Target, an anti-sigma factor antagonist from a Rhodocyclaceae bacterium: MNVSTSTRDTVATIRLQGRFDFSVHREFREAVKSAVSASAVREIEIDLSAVSYMDSSALGMLLLSRENAATERKTVVLVRPAENVRQVLEVANFHKLFTIR

Starting design, a 69-residue minibinder: MSAEEIREMAREIAEEALRNPRAFRRLLERFREAAEEYGDEDEVAYLLYSFQRLAGYLERAEEEEEEEQ

The target site was largely helical. It included nonpolar residues (Phe22, Leu59, Met61, Leu63, Leu64, Phe94, Leu97) and polar or charged ones (His25, Arg26, Arg29, Ser56, Glu67, Asn93, Lys96). All structures and binding effects described here were computed, and none was measured. Replacements were made in the binder, each set starting from the running best.

## Variant 1

The first replacements were p.Met1Pro and p.Tyr57His. The starting design had no reliable pose, so neither original residue had assignable contacts. The variant ranked better and became the running best. His57, in helix 3, hydrogen-bonded to the backbone of target Ala92 and packed against target Phe94 and Leu97, while Pro1 made no lasting contact. Histidine's compact, polar ring probably suited this spot, although it was not tested alone.

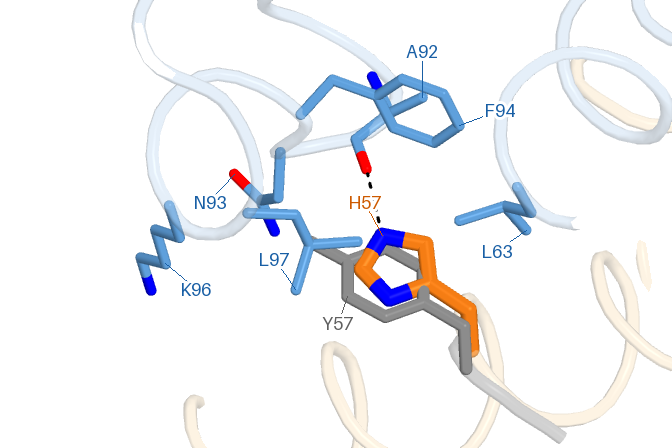
p.Tyr57His (old side chain gray, new orange) near target Ala92, Phe94 and Leu97 (blue). The close-ups each come from a single predicted structure, whose polar contacts are dashed; the text follows the consensus of the predictions, so the two can differ.

## Variant 2

This variant combined p.Arg7Met, p.Asn20Asp, p.Leu47Gly and p.Arg53Lys. Arg7 had touched target Phe22, Leu47 target His25, and Arg53 target Leu63 and Glu67; Asn20 had no stable partner. It scored below the running best and could not be placed reliably. Glycine removes packing surface and destabilizes helices, making it a plausible but unproven cause.

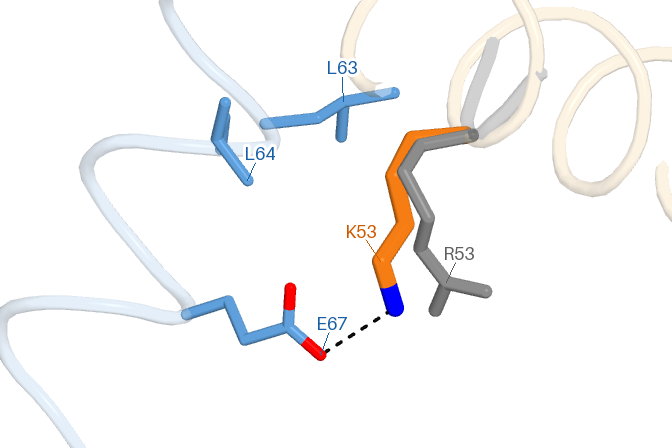
p.Arg53Lys beside target Leu63, Leu64 and Glu67.

## Variant 3

The replacements p.Phe51Ala and p.His57Met removed rings that had contacted target Ser57 and the Ala92/Phe94/Leu97 patch, respectively. Predicted binding was greatly reduced, and no dependable pose remained. Alanine offers little surface and methionine cannot donate histidine's hydrogen bond, so either could have contributed.

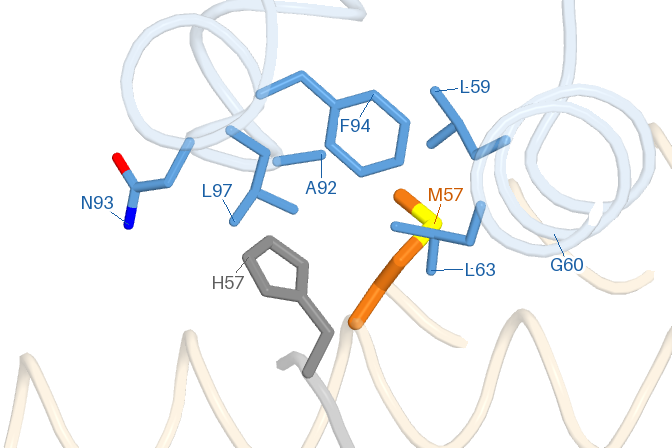
p.His57Met, overlaid on the earlier pose, near target Ala92, Phe94 and Leu97.

## Variant 4

Next came p.Ala14Arg and p.Leu54Phe. In helix 1, the Ala14 backbone had hydrogen-bonded to target Ser56, while Leu54 had rested on target Ser56, Leu59 and Leu63. The pair ranked far worse, leaving the binder's position uncertain. Both side chains grew, possibly crowding this close approach.

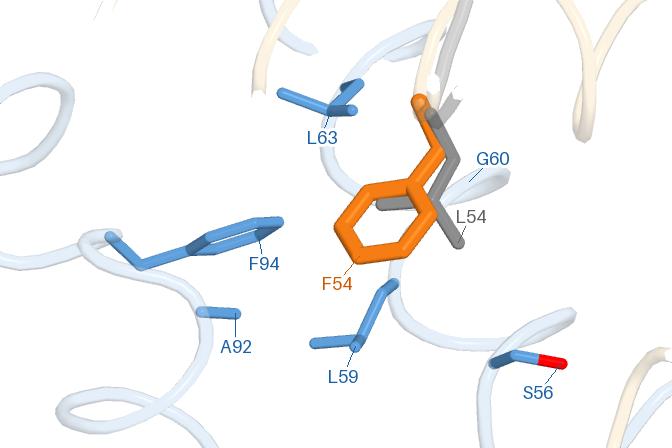
p.Leu54Phe among target Ser56, Leu59 and Leu63.

## Variant 5

Here p.Arg7Lys accompanied p.Glu43Gln. Arg7 had lain against target Phe22, and Glu43 had formed a hydrogen bond with target His25 and a salt bridge with target Arg26. The variant ranked worse and lacked a trustworthy pose. Glutamine keeps glutamate's shape without its charge, suggesting that the salt bridge mattered.

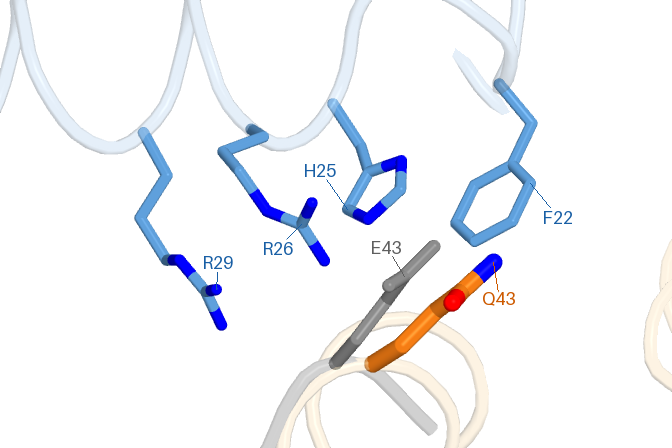
p.Glu43Gln near target His25 and Arg26.

## Variant 6

Helix 3 received p.Asp42Tyr, p.Glu43Gln, p.Tyr49Trp and p.Arg53Lys. The old residues' target partners included Arg29, Arg26, Leu64 and Glu67, respectively. This combination scored far below the running best, with no settled pose. Removing both acids facing the target arginines was one possible cause.

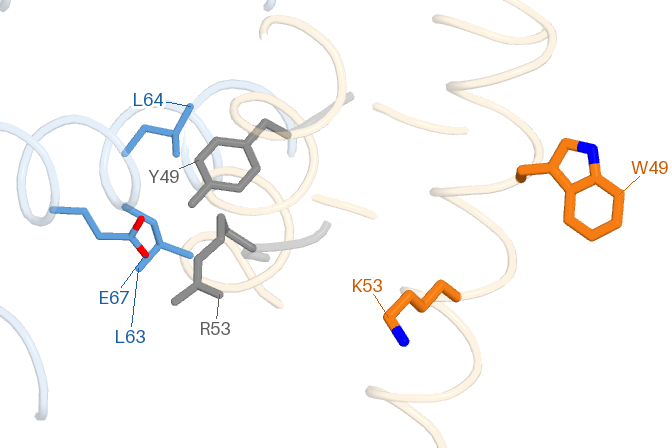
p.Tyr49Trp and p.Arg53Lys, overlaid on the earlier pose, near target Leu63, Leu64 and Glu67.

## Variant 7

Alone, p.Glu43Pro replaced the acid that had engaged target His25 and Arg26. Predicted binding was reduced and the pose became unreliable. Proline can form neither side-chain bond and may also have disturbed the helix.

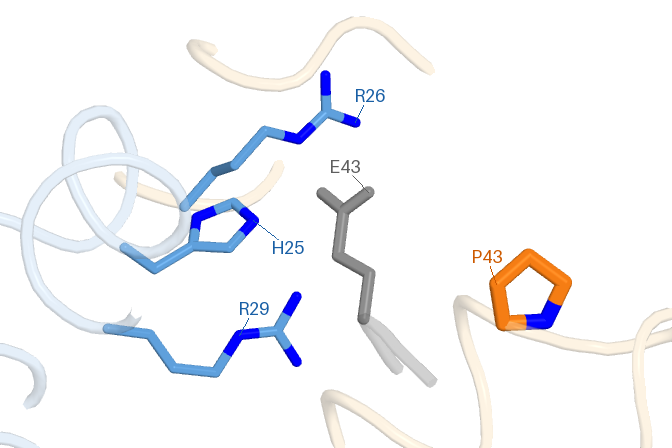
p.Glu43Pro, overlaid on the earlier pose, near target His25, Arg26 and Arg29.

## Variant 8

The replacements were p.Arg11Glu, p.Leu18Phe, p.Glu43Arg and p.Arg53Gln, at residues whose target partners had included Phe22, Leu59, Arg26 and Glu67, respectively. Together they ranked far worse, and no clear placement emerged. The residues behind two salt bridges were gone, and Arg43 would probably have repelled target Arg26.

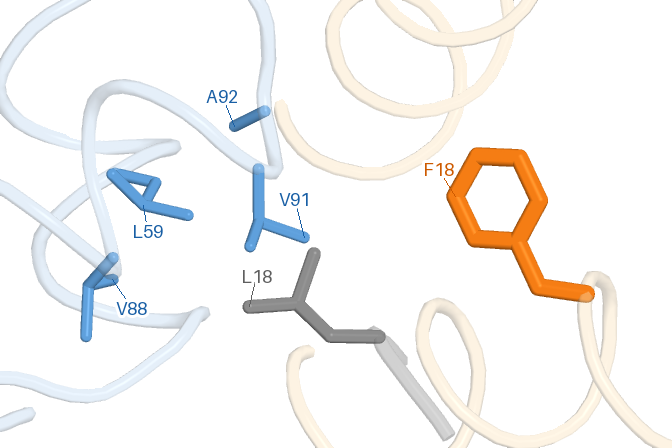
p.Leu18Phe, overlaid on the earlier pose, near target Leu59, Val91 and Ala92.

## Variant 9

This variant paired p.Ala17Pro, at a loop residue grazing target Ser56, with p.Ala61Glu, at a helix 3 residue touching target Asn93. It scored above the running best and replaced it. Glu61 hydrogen-bonded to target Asn93 and formed a salt bridge with target Lys96. Pro17 had no persistent contact, and binder Leu58 loosened from target Ala92. The new polar bonds were the likelier source of the gain.

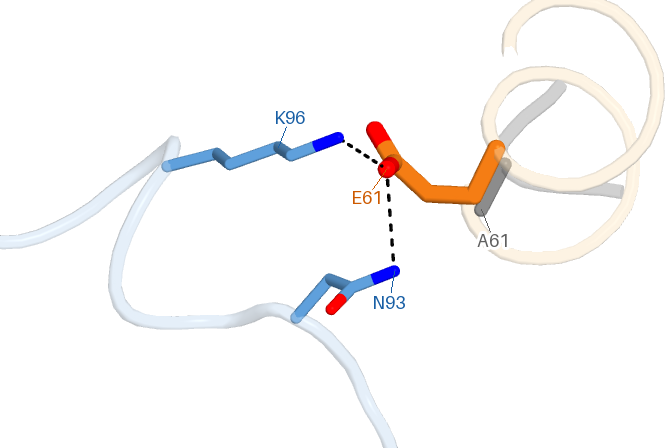
p.Ala61Glu beside target Asn93 and Lys96.

## Variant 10

With p.Phe51Met and p.Leu58Met, methionine replaced residues that had packed on target Ser57 and brushed target Ala92. The result ranked worse. Met51 reached target Ser56 and Ser57, and Met58 packed on target Ala92, but binder Leu18 lost target Leu59 and binder Arg53 lost target Leu64. Flexible methionines may have seated the helix less firmly.

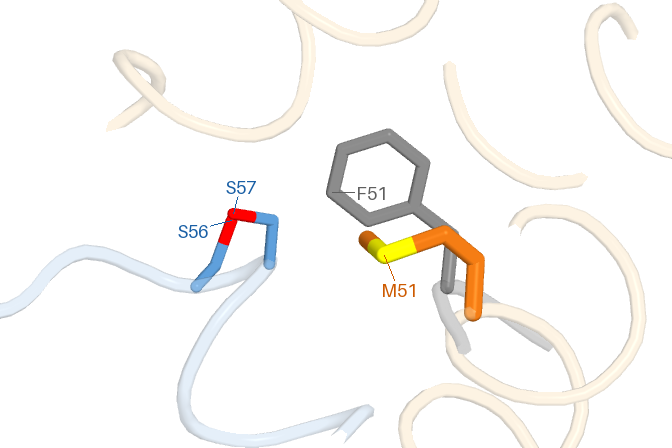
p.Phe51Met beside target Ser56 and Ser57.

## Variant 11

The replacements p.Ala14Gln and p.Glu43Tyr altered residues that had contacted target Asp55 and target His25/Arg26, respectively. Predicted binding was sharply reduced, with no credible pose. Enlarging position 14 and neutralizing position 43 each remained a possible cause.

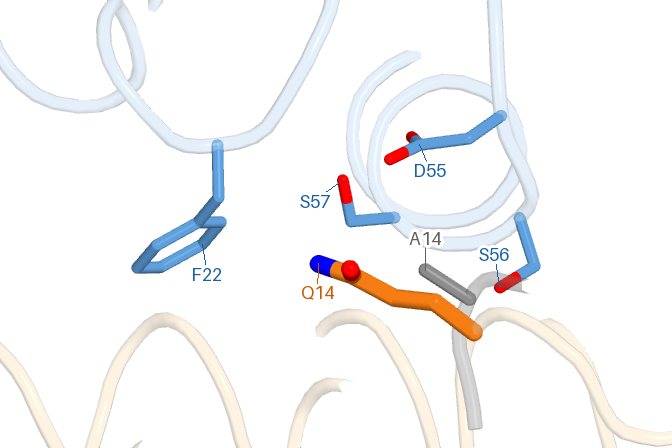
p.Ala14Gln near target Asp55, Ser56 and Ser57.

## Variant 12

Now p.Leu54Phe was tested alone, where leucine had nestled among target Ser56, Leu59, Leu63 and Phe94. It scored below the running best. Phe54 kept these partners and added target Ala92, but binder Leu18 lost target Val91. The larger ring probably fitted this hydrophobic pocket less well despite touching more of it.

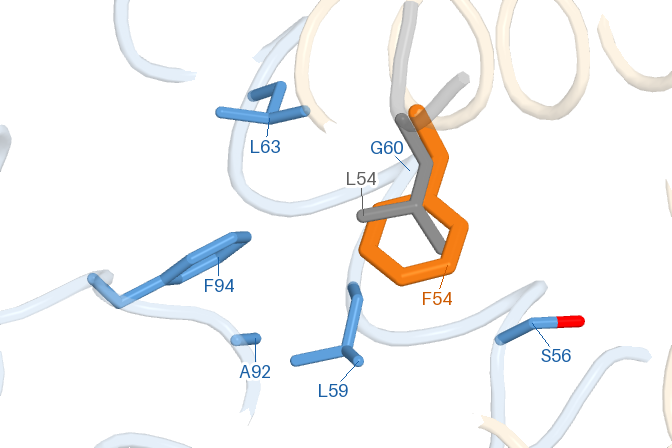
p.Leu54Phe among target Leu59, Leu63, Ala92 and Phe94.

## Variant 13

This variant carried p.Tyr46His and p.Arg53Glu. Tyr46 had covered target His25, Arg29, Met61 and Leu64, and Arg53 had formed a salt bridge with target Glu67. It ranked far worse. His46 retained only target Arg29 and Leu64, and Glu53 put a negative charge beside target Glu67. Lost packing and repulsion probably both contributed.

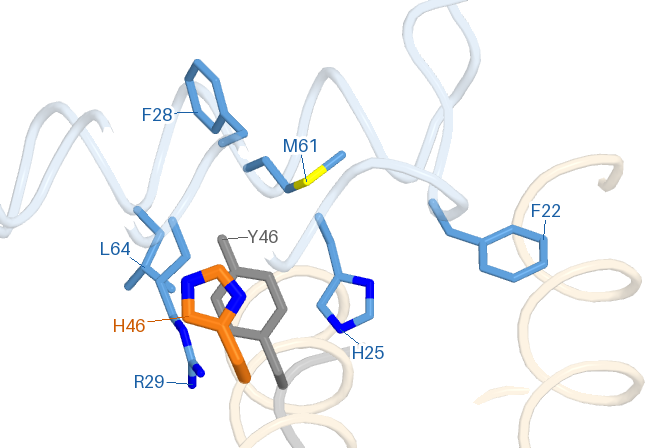
p.Tyr46His near target His25, Arg29, Met61 and Leu64.

## Variant 14

The replacements were p.Glu43Lys, p.Tyr46Phe, p.Arg53Asn and p.Leu54Gln. Glu43 and Arg53 had paired with target Arg26 and Glu67, while Tyr46 and Leu54 had packed around target Met61 and Leu59. The variant scored far below the running best, and its pose was unresolved. Disrupting both charge pairs and making position 54 polar offered several inseparable explanations.

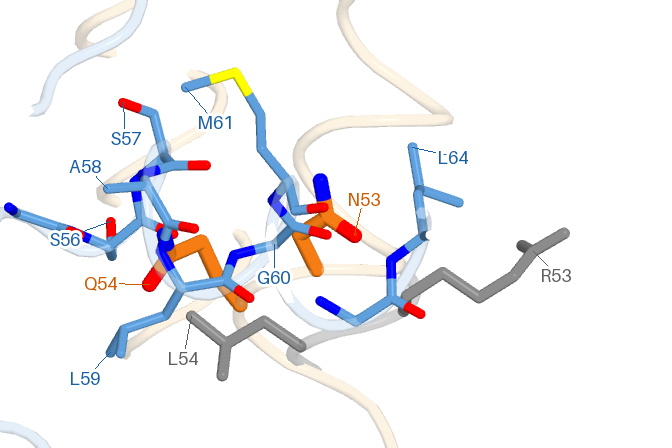
p.Leu54Gln and p.Arg53Asn, overlaid on the earlier pose, near target Leu59, Leu63 and Leu64.

## Variant 15

The single replacement p.Ser50Leu enlarged a helix 3 residue that had touched target Gly60. Predicted binding was improved, making this the running best. Leu50 packed on target Phe22, Gly60 and Met61, apparently filling hydrophobic space beside the glycine. The gain came despite binder Leu18 losing target Leu59 and Val91, and binder Asp42 losing its salt bridge with target Arg29.

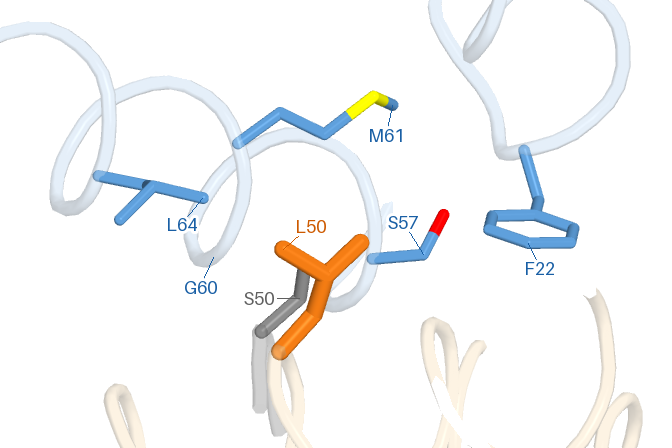
p.Ser50Leu among target Phe22, Gly60 and Met61.

## Variant 16

In p.Leu47Ile, a residue lying against target Phe22 was exchanged for its isomer. The variant ranked far worse. Ile47 still touched target Phe22, although binder Glu43 no longer packed on target His25. Isoleucine's branching near the backbone may have suited the helix poorly, but the contacts did not explain so large a drop.

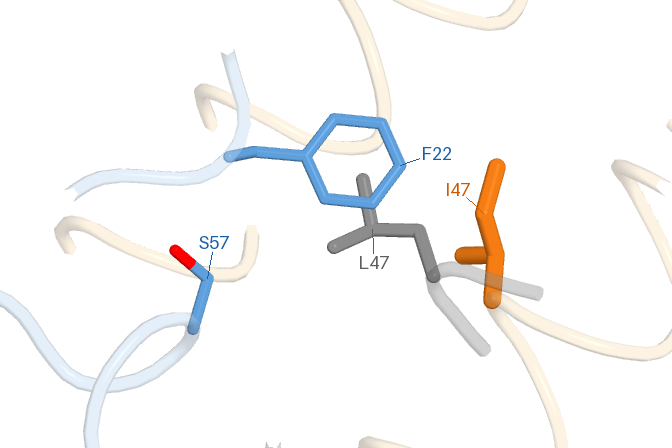
p.Leu47Ile near target Phe22 and Ser57.

## Variant 17

Here p.Leu58Gln joined p.Glu61Ala. Leu58 had packed on target Ala92, and Glu61 had bonded with target Asn93 and Lys96. Predicted binding was reduced. Both new residues kept some packing, but the hydrogen bond and salt bridge disappeared, consistent with a benefit from Glu61.

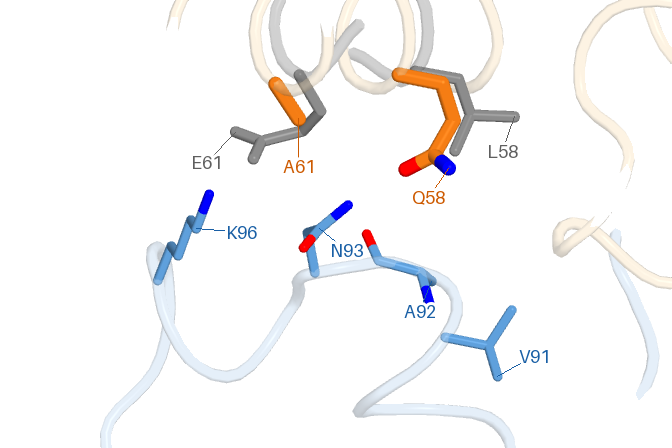
p.Glu61Ala and p.Leu58Gln near target Ala92, Asn93 and Lys96.

## Variant 18

This variant combined p.Glu41Asn, p.Asp42Glu, p.Glu43Asp and p.Arg53Lys. Glu41 and Asp42 had lacked stable partners, Glu43 had contacted target Phe22, His25 and Arg26, and Arg53 had paired with target Glu67. It ranked better and became the running best. Asp43 kept the salt bridge to target Arg26 and hydrogen-bonded to target His25, while Lys53 both packed and paired with target Glu67. Glu42 grazed target Arg26, and Asn41 stayed free. Preserving the charges while adjusting their reach probably helped, although no replacement was isolated. Lysine at 53 was thus unlikely to have been the main liability in variants 2 and 6.

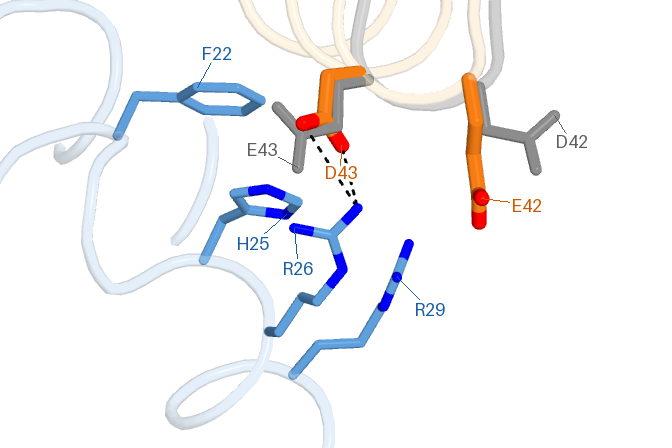
p.Glu43Asp and p.Asp42Glu near target His25, Arg26 and Arg29.

## Variant 19

The replacements p.Glu15Asp and p.Phe24Leu affected residues in helices 1 and 2 that had only skimmed target Tyr53 and Ser56. The variant scored far below the running best. Asp15 kept its slight contact and Leu24 had none, while binder Arg19 lost target Val91 and binder Leu18 regained target Leu59. These small shifts left the drop unexplained, though the binder's own fold may have suffered.

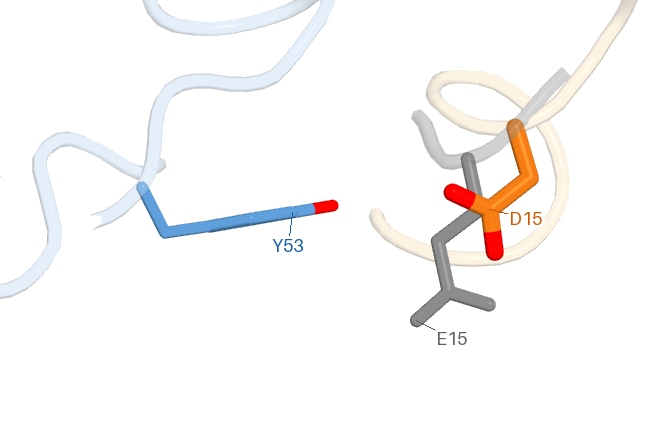
p.Glu15Asp beside target Tyr53.

## Final design and target preferences

Variant 18, which also carried the replacements from variants 1, 9 and 15, was best overall. It had a confidently predicted interface and ranked far better than the start.

Final sequence: PSAEEIREMAREIAEEPLRNPRAFRRLLERFREAAEEYGDNEDVAYLLYLFQKLAGHLEREEEEEEEEQ

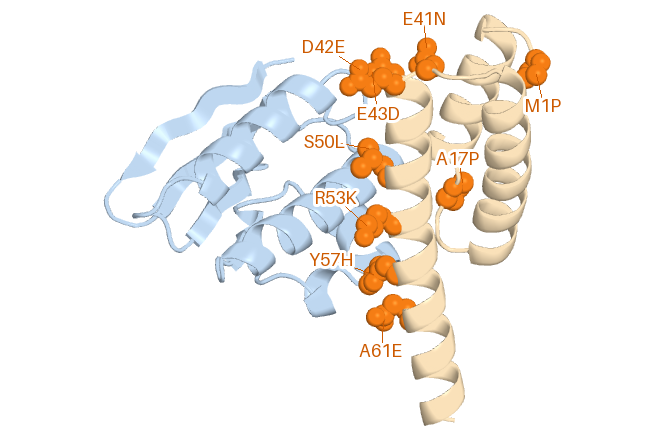
The final complex, with the target pale blue, the binder pale orange and side chains differing from the start as orange spheres.

The predictions favored an interface carried by binder helix 3. Its core used leucines at 47 (on target Phe22), 50 (on target Phe22, Gly60 and Met61) and 54 (on target Leu59, Leu63 and Phe94), flanked by aromatic Tyr46, Tyr49 and Phe51. Binder His57 combined packing with a hydrogen bond to the backbone of target Ala92, and small Ala14 lay close to target Asp55 and Ser56. Around this core, the models preferred an acid at 43 for target His25 and Arg26, a base at 53 for target Glu67, and an acid at 61 for target Asn93 and Lys96.

They disfavored proline at 43, isoleucine at 47 and phenylalanine at 54, each tested alone. On the weaker evidence of combined replacements, they also argued against removing or reversing those three charges, enlarging position 14, and giving up the aromatic side chains at 24, 46 or 51.